Researcher: The target is the halobacterial output domain-containing protein from Halobellus.

Target sequence: MKERPEQAVYRYDWEDVPPSVAVVEALSDSTGRDSTDLPTLNDSIDPDALDALCSDSTNDREAVTVTFAYADHTVTVLGDGAVVLDRDRTAHRLDQ

Starting minibinder: DSEEFKLFIRFKFKGGNSISFVLNKKNMSLEIIKALKKIADYLPDGTVQIYHNEDTPVEEVKELLEEIKGKKRISDVIEALKKFVEKILKQ

Co-folded model of the target and the binder:
């Protein structure tokens, strides 16, 4: 089965938007699904903890990368403001 | 001048979740540790990899690396990391 390019990259300013909100917005935009139709983020990761890790004002360019499964994607949140969405399919993984 | 130490920390949780983290004197805080603990308590246990730059590691880094040997739970490693952070912040 052939797959289209499956990564989308979004950029936010963590001073303006909490990472937890940004993830839901990015998924909604990438998938075309309304945010109310997406799974609850709290079932995948603690949203307050995600916000605290990624919004830390210590300002180290490489300080944090959080990767977790949400809404059939592998979501990567970086402390510099990036949200990377990789579509996660069961096909073509060498393991489960 | 050589740069300050850097610790590259990767928590790999069962199920594919991960947190990767660069820790140095400039970004060190107990709030980061609290957030790590909250996420780790939420997720299945897994493994931790810690690397350091190979410039002569400070004694506290050596102590941390020895303390985490044999620890099998991410929560125990996070507690060791908390003690390390507390020690560094006092300097």
């Amino acid at each position: 089965m052939k797959e289209r390019p499956e990564q989308a990259v979004y950029r936010y300013d963590w001073e303006d938007v909490p990472p937890s909100v940004a993830v839901v917005e990015a998924l909604s935009d990438s998938t075309g699904r309304d945010s109310t139709d997406l799974p609850t983020l709290n079932d995948s990761i603690d949203p307050d903890a995600l916000d605290a890790l990624c919004s830390d004002s210590t300002n180290d360019r490489e300080a944090v990368t959080v990767t977790f499964a949400y809404a059939d994607h592998t979501v990567t949140v970086l402390g510099d403001g990036a949200v990377v969405l990789d579509r996660d399919r069961t096909a073509h993984r060498l393991d489960q | 001048d050589s740069e300050e130490f850097k610790l590259f920390i990767r928590f790999k949780f069962k199920g594919g979740n991960s947190i990767s983290f660069v820790l140095n004197k400039k970004n060190m805080s107990l709030e980061i540790i609290k957030a790590l603990k909250k996420i780790a308590d939420y997720l299945p246990d897994g493994t931790v990899q810690i690397y350091h730059n190979e410039d002569t590691p400070v004694e506290e880094v050596k102590e941390l690396l020895e303390e985490i040997k044999g620890k099998k739970r991410i929560s125990d490693v996070i507690e060791a990391l908390k003690k390390f952070v507390e020690k560094i912040l006092k300097q």

Modeller: All structures here are computed, and every effect on binding is a prediction drawn from them rather than a measurement.

Researcher: After mutating the binder's isoleucine 32 to arginine, how does predicted binding compare with the starting design?

Modeller: It is predicted to bind better, and becomes the running best. Ile32, in the binder's first helix, only grazes target Leu53. Arg32 lies against target Asp56 and forms a salt bridge with Asp60, so a long, positive side chain appears to suit this acidic loop.

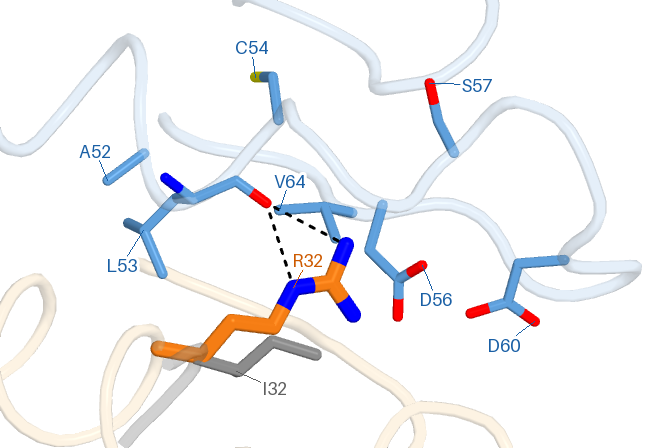
Isoleucine 32 to arginine near target Leu53, Asp56 and Asp60, with the old side chain gray, the new one orange and target residues blue. Throughout, dashed lines are the polar contacts of just the one model drawn; the text goes by what most predictions agree on, which may be fewer bonds.

Researcher: Would asparagine 17 to phenylalanine, valine 22 to lysine, alanine 35 to tyrosine and tyrosine 42 to threonine together impair predicted recognition?

Modeller: Yes, modelled recognition suffers, so we keep the running best. On the binder's second strand, Phe17 reaches target Ile45 but loses asparagine's hydrogen bond to the Ala69 backbone, while Lys22 pairs backbones with target Ala63. In the helix, Tyr35 meets the same residues as alanine, and Thr42 gives up tyrosine's contacts with target Asn42, Ile45 and Asp46. The losses may outweigh the gains.

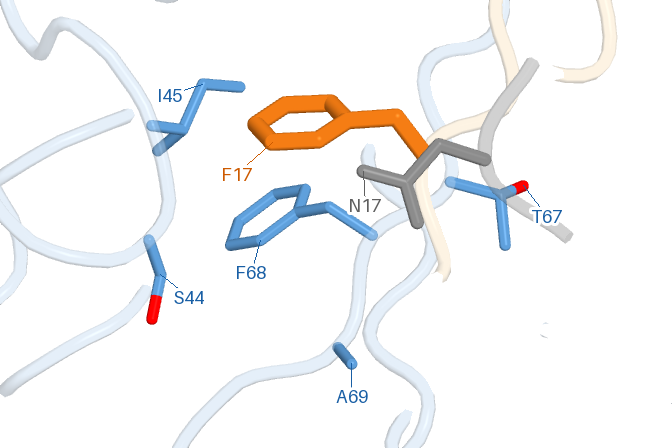
Asparagine 17 to phenylalanine beside target Ile45, Phe68 and Ala69.

Researcher: Is the binder improved by alanine 35 to leucine, lysine 38 to proline, isoleucine 39 to leucine and leucine 43 to isoleucine?

Modeller: It appears not; predicted binding worsens greatly, and no reliable placement emerges. In the running best, Ala35, Lys38 and Ile39 form a helical face against target Ala49 and its neighbours, while Leu43 just brushes target Ser44. Proline could disrupt that helix, though its effect cannot be separated from the others.

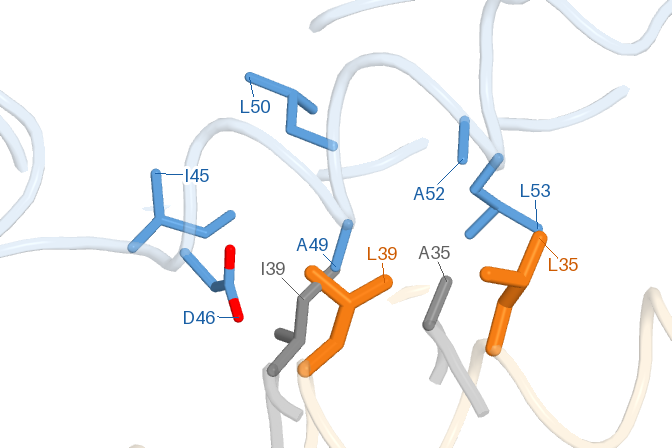
Isoleucine 39 to leucine and alanine 35 to leucine facing target Ile45, Ala49, Ala52 and Leu53.

Researcher: Is the candidate with glutamate 3 to lysine, asparagine 24 to serine and lysine 38 to arginine worth pursuing?

Modeller: Yes, it is expected to bind better, and all three mutations carry forward. Arg38 keeps lysine's packing on target Ala49 and adds a salt bridge with Asp46, a plausible source of the gain. Neither Lys3 nor Ser24 holds a steady contact, and the binder's Tyr42 loses its hydrogen bond to target Asn42 and its packing on Ile45.

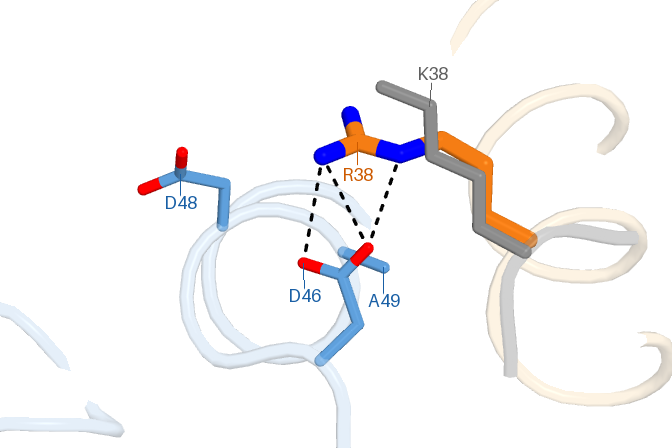
Lysine 38 to arginine beside target Asp46, Asp48 and Ala49.

Researcher: How does valine 22 to alanine with alanine 35 to valine compare with the running best in predicted affinity?

Modeller: It falls far short in the predictions. Ala22 loses valine's contact with target Glu62. Val35 touches target Ala49, Ala52 and Leu53 just as alanine does, but the binder's Ile19 and Phe21 lose their packing on target Leu53 and Val64. Perhaps branched valine, awkward in a helix, wedges the surfaces apart.

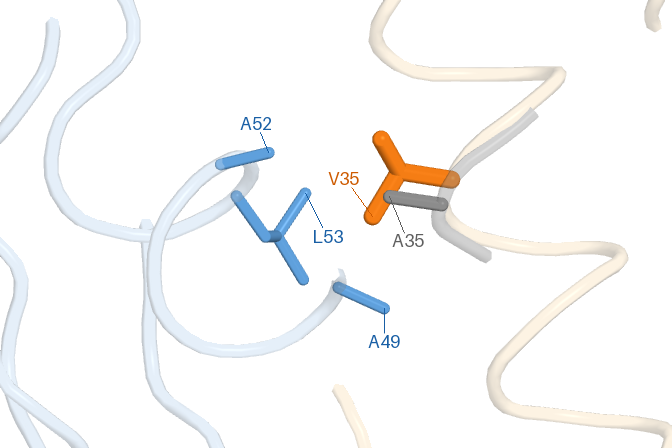
Alanine 35 to valine opposite target Ala49, Ala52 and Leu53.

Researcher: Do glutamate 31 to lysine, leucine 36 to alanine, tyrosine 42 to glutamine and valine 58 to asparagine favour binding or disfavour it?

Modeller: They are predicted to favour it, giving a new running best. Glu31 has no lasting contact, whereas Lys31 rests against target Ala52 and Asp56. Reversing the charge beside an aspartate could well help. Positions 36 and 42 touch the target only lightly before and after, and position 58 makes no steady contact.

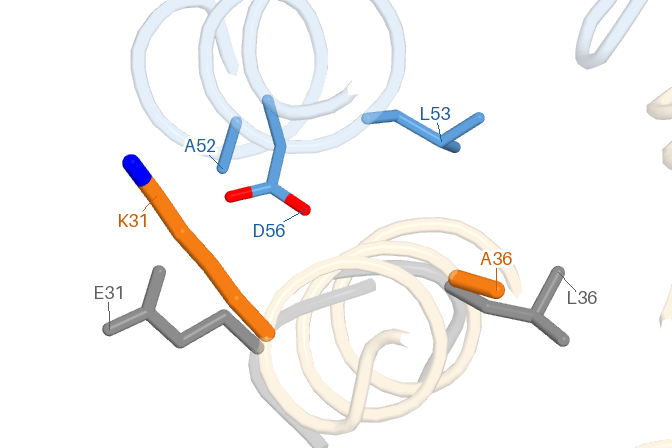
Glutamate 31 to lysine and leucine 36 to alanine near target Ala52, Leu53 and Asp56.

Researcher: Following serine 18 to glycine, histidine 52 to alanine and serine 75 to leucine, how does the binder compare?

Modeller: Its predicted binding is much worse than the running best's. The contacts don't explain this: Gly18 keeps the backbone hydrogen bond with target Thr67, the other two positions stay off the interface, and the binder's Arg38 even gains a salt bridge with target Asp48. Glycine might loosen the strand, or the distant mutations might unsettle the fold.

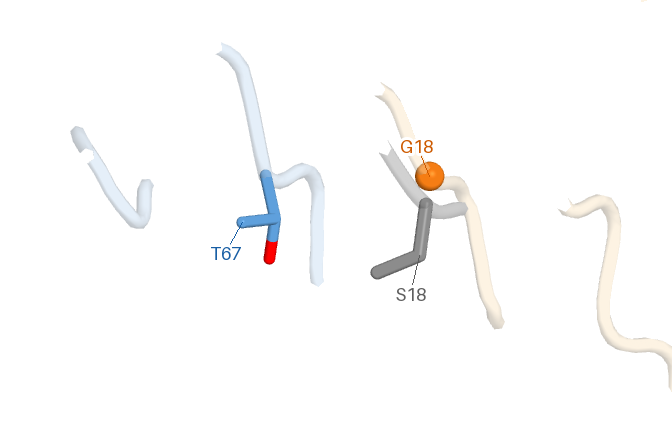
Serine 18 to glycine across from target Thr67.

Researcher: Suppose phenylalanine 21 to isoleucine with glutamine 42 to arginine impairs predicted recognition. True?

Modeller: Not true; modelled recognition improves, and this becomes the running best. Gln42 merely skims target Asp46, while Arg42 hydrogen bonds to target Asn42, including its backbone. Arginine's reach and hydrogen-bond donors seem useful here. On the strand, Ile21 trades phenylalanine's packing on target Val64 for light contact with Leu53 and Ala63. Either mutation could contribute.

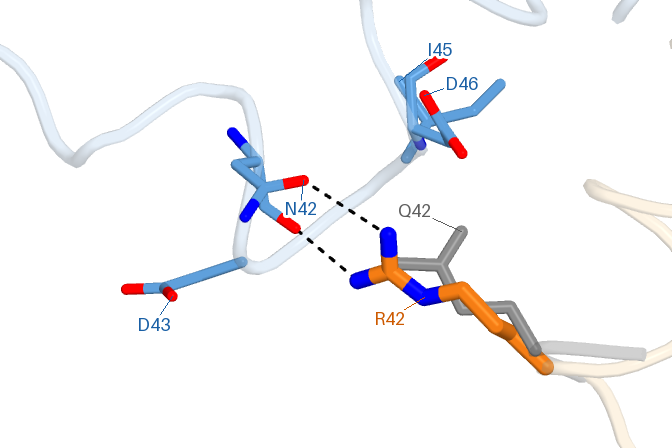
Glutamine 42 to arginine near target Asn42, Asp43, Ile45 and Asp46.

Researcher: Is the binder improved by isoleucine 19 to tyrosine and serine 29 to glutamine?

Modeller: It appears not; computed binding drops sharply. Tyr19 keeps the contact with target Leu53 and adds Val66, but the binder's Ile39 comes away from target Ile45. In the loop, Gln29 replaces serine's hydrogen bond to target Asp56 with one to its backbone. The contacts give no clear cause, though tyrosine may crowd this hydrophobic patch.

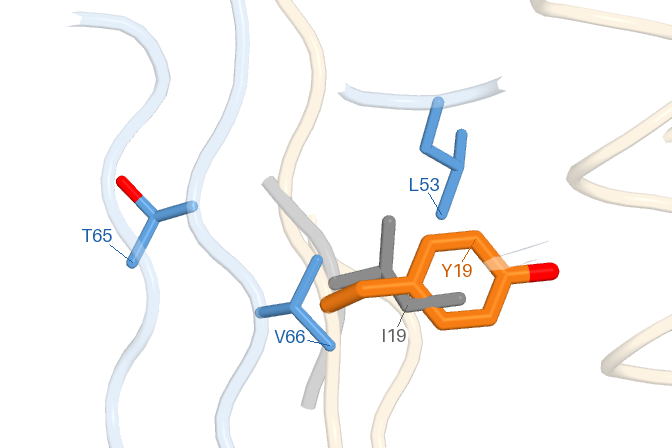
Isoleucine 19 to tyrosine beside target Leu53, Thr65 and Val66.

Researcher: Is serine 18 to glycine with arginine 42 to glutamine worth pursuing for binding?

Modeller: No, it is predicted to bind worse. Gln42 loses arginine's hydrogen bonding to target Asn42 and only brushes Asp46. Gly18 still pairs with target Thr67. This fits a useful role for Arg42, although the flexible glycine may share responsibility.

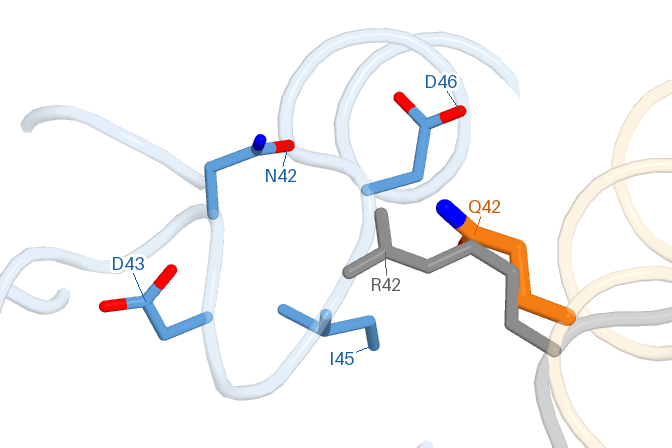
Arginine 42 to glutamine near target Asn42, Ile45 and Asp46.

Researcher: Where does predicted affinity stand with serine 18 to aspartate, alanine 35 to valine, isoleucine 39 to leucine and arginine 42 to lysine?

Modeller: Far below the running best in the models. Leu39 keeps target Ala49 but loses Ile45, and Lys42 exchanges hydrogen bonding to target Asn42 for a salt bridge with Asp46. Asp18 keeps its pairing with target Thr67 but brings negative charge toward an acidic protein. Val35 adds bulk without new partners. Any of these could cost more than the salt bridge returns.

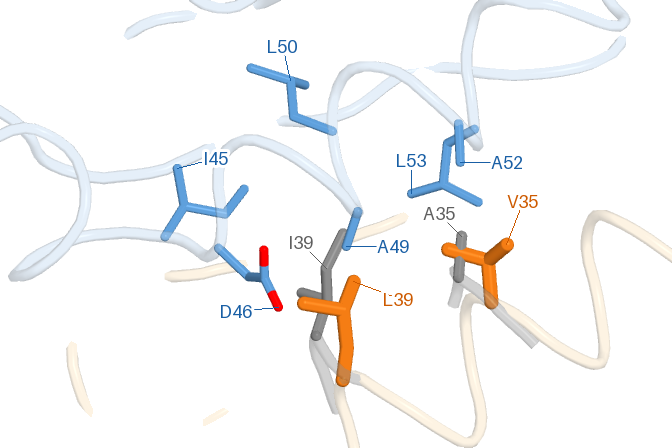
Alanine 35 to valine and isoleucine 39 to leucine facing target Ile45, Ala49, Ala52 and Leu53.

Researcher: Does serine 20 to proline with lysine 82 to isoleucine favour binding or disfavour it?

Modeller: The prediction strongly disfavours it and leaves the binder's position uncertain. Ser20 pairs backbones with target Thr65, and proline lacks the amide hydrogen that strand pairing uses. That seems the likelier cause, since Lys82, in the binder's third helix, has no steady target contact.

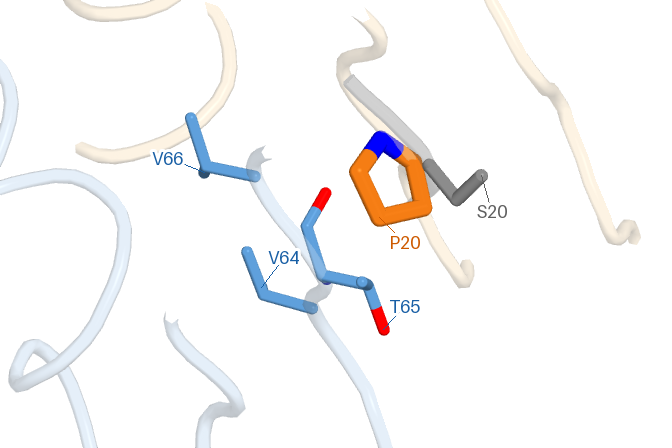
Serine 20 to proline, overlaid on the earlier design's pose, beside target Val64, Thr65 and Val66.

Researcher: After asparagine 27 to tryptophan and alanine 36 to serine, how does the binder compare with the running best?

Modeller: It is expected to bind far worse, with no dependable docking arrangement. The binder's Asn27 sits in a loop against target Asp60, where a large aromatic ring may fit poorly. Ala36 hardly touches target Leu53, but serine there could weaken the helix.

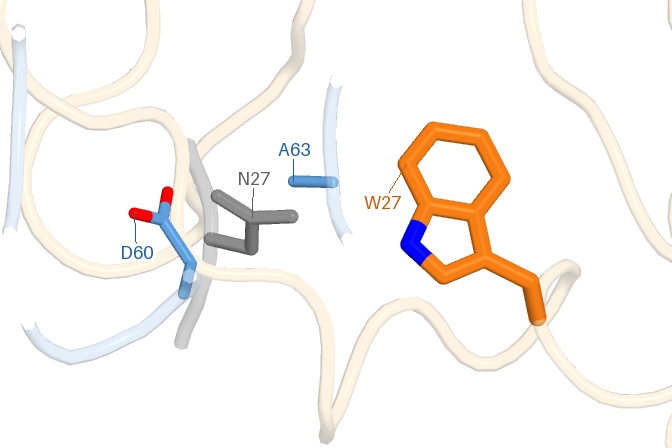
Asparagine 27 to tryptophan, superimposed on the earlier design's pose, near target Asp60 and Ala63.

Researcher: Would isoleucine 19 to glutamine, arginine 32 to valine, alanine 35 to tryptophan and arginine 42 to aspartate impair predicted recognition?

Modeller: Yes, severely, and the modelled complex is too uncertain to read contacts from. In the running best, Ile19, Arg32 and Ala35 all meet target Leu53, and Arg32 hydrogen bonds to its backbone. The mutations put polarity and bulk around that leucine, remove both arginines and add negative charge near target Asp46, so there are several plausible causes.

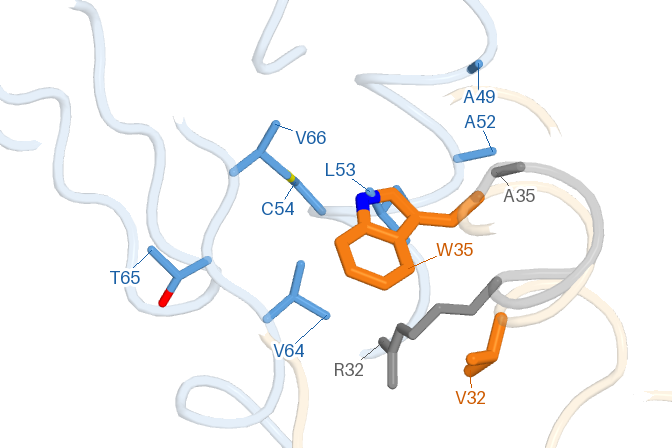
Arginine 32 to valine and alanine 35 to tryptophan, laid onto the earlier design's pose, near target Ala49, Ala52 and Leu53.

Researcher: Is the binder improved by serine 18 to glycine, asparagine 27 to alanine and arginine 42 to glutamine?

Modeller: It appears not; predicted binding is much poorer. Gly18 keeps its backbone pairing, and Gln42 leaves target Asn42 to lie against Asp46. The earlier candidate with only those two mutations loses less, which points to Ala27 for the extra cost. It retains just a faint contact with target Asp60, where asparagine packs.

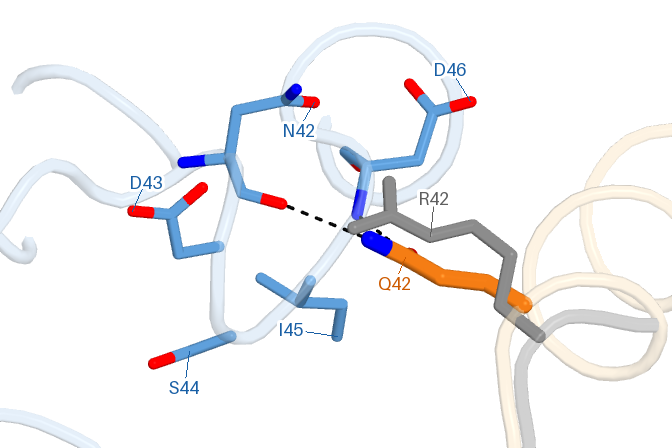
Arginine 42 to glutamine alongside target Asn42, Ser44, Ile45 and Asp46.

Researcher: Is the candidate with isoleucine 19 to proline, asparagine 27 to arginine and isoleucine 39 to valine worth pursuing?

Modeller: No, it is predicted to bind far worse and finds no convincing position on the target. Pro19 could distort the pairing strand where isoleucine meets target Leu53, and Val39 shortens a side chain that reaches target Ile45 and Ala49. Arg27 would seem to complement target Asp60, but its own effect cannot be judged in this company.

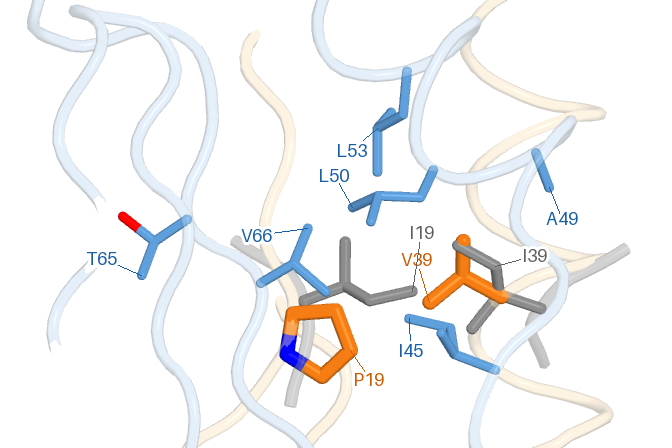
Isoleucine 39 to valine and isoleucine 19 to proline near target Ile45, Ala49, Leu53 and Val66.

Researcher: How does lysine 34 to arginine compare with the running best in predicted affinity?

Modeller: The prediction matches it closely, so Lys34 stays. Neither side chain at this helix position holds a target contact, and the charge is unchanged. Elsewhere, the binder's Lys6 and Val22 pick up target Glu62 while Asn27 lets go of target Asp60, with no evident net effect.

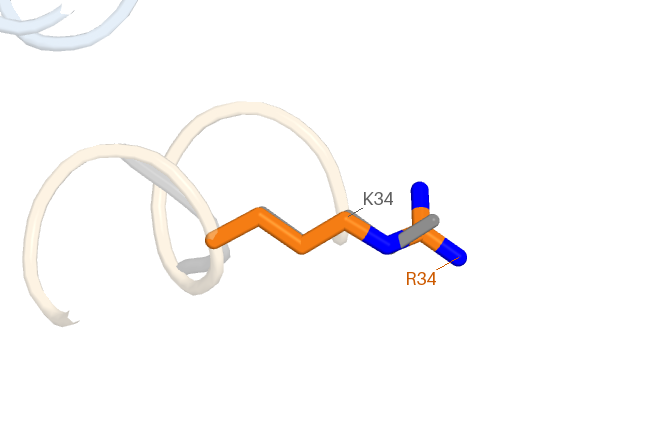
Lysine 34 to arginine, with no target residue close enough to draw.

Researcher: Which design is best overall?

Modeller: The candidate that introduces Ile21 and Arg42. It also carries Lys3, Ser24, Lys31, Arg32, Ala36, Arg38 and Asn58. It is predicted to bind far better than the starting design, and its modelled interface is confident.

Final sequence: DSKEFKLFIRFKFKGGNSISIVLSKKNMSLKRIKAAKRIADRLPDGTVQIYHNEDTPNEEVKELLEEIKGKKRISDVIEALKKFVEKILKQ

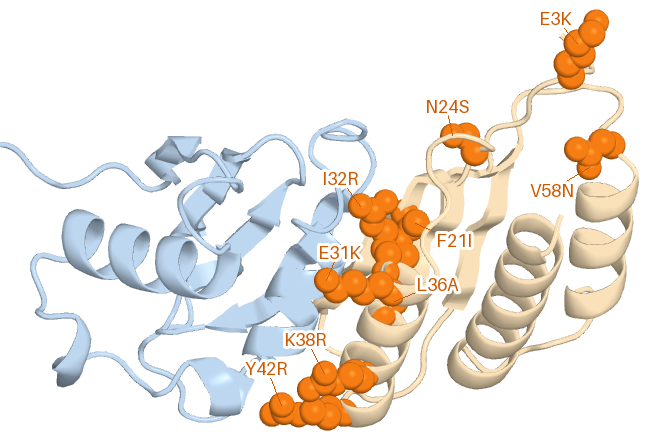
The final complex, with the target pale blue, the binder pale orange and side chains that differ from the start as orange spheres.

Researcher: What does this target want from a binder?

Modeller: The predictions favour an intact strand, with binder positions 18, 20 and 22 pairing backbones with target Thr67, Thr65 and Ala63. Beside it they favour a compact hydrophobic patch: Ile19 against target Leu53, small Ala35 against Ala49, Ala52 and Leu53, and Ile39 against Ile45 and Ala49.

Around that patch, they favour long, positive side chains. Lys31 and Arg32 sit near the target's acidic loop, with Arg32 finally hydrogen bonding to the Leu53 backbone. Arg38 forms a salt bridge with target Asp46, and Arg42 hydrogen bonds to target Asn42. Small polar residues suit the binder's loop, with Asn27 at target Asp60 and Ser29 at Asp56.

The predictions argue against proline in the strand or contacting helix, glycine at 18, anything larger than alanine at 35, and replacing Ile19, Asn27 or Ile39. Most of these mutations come in groups, so each individual preference remains an inference.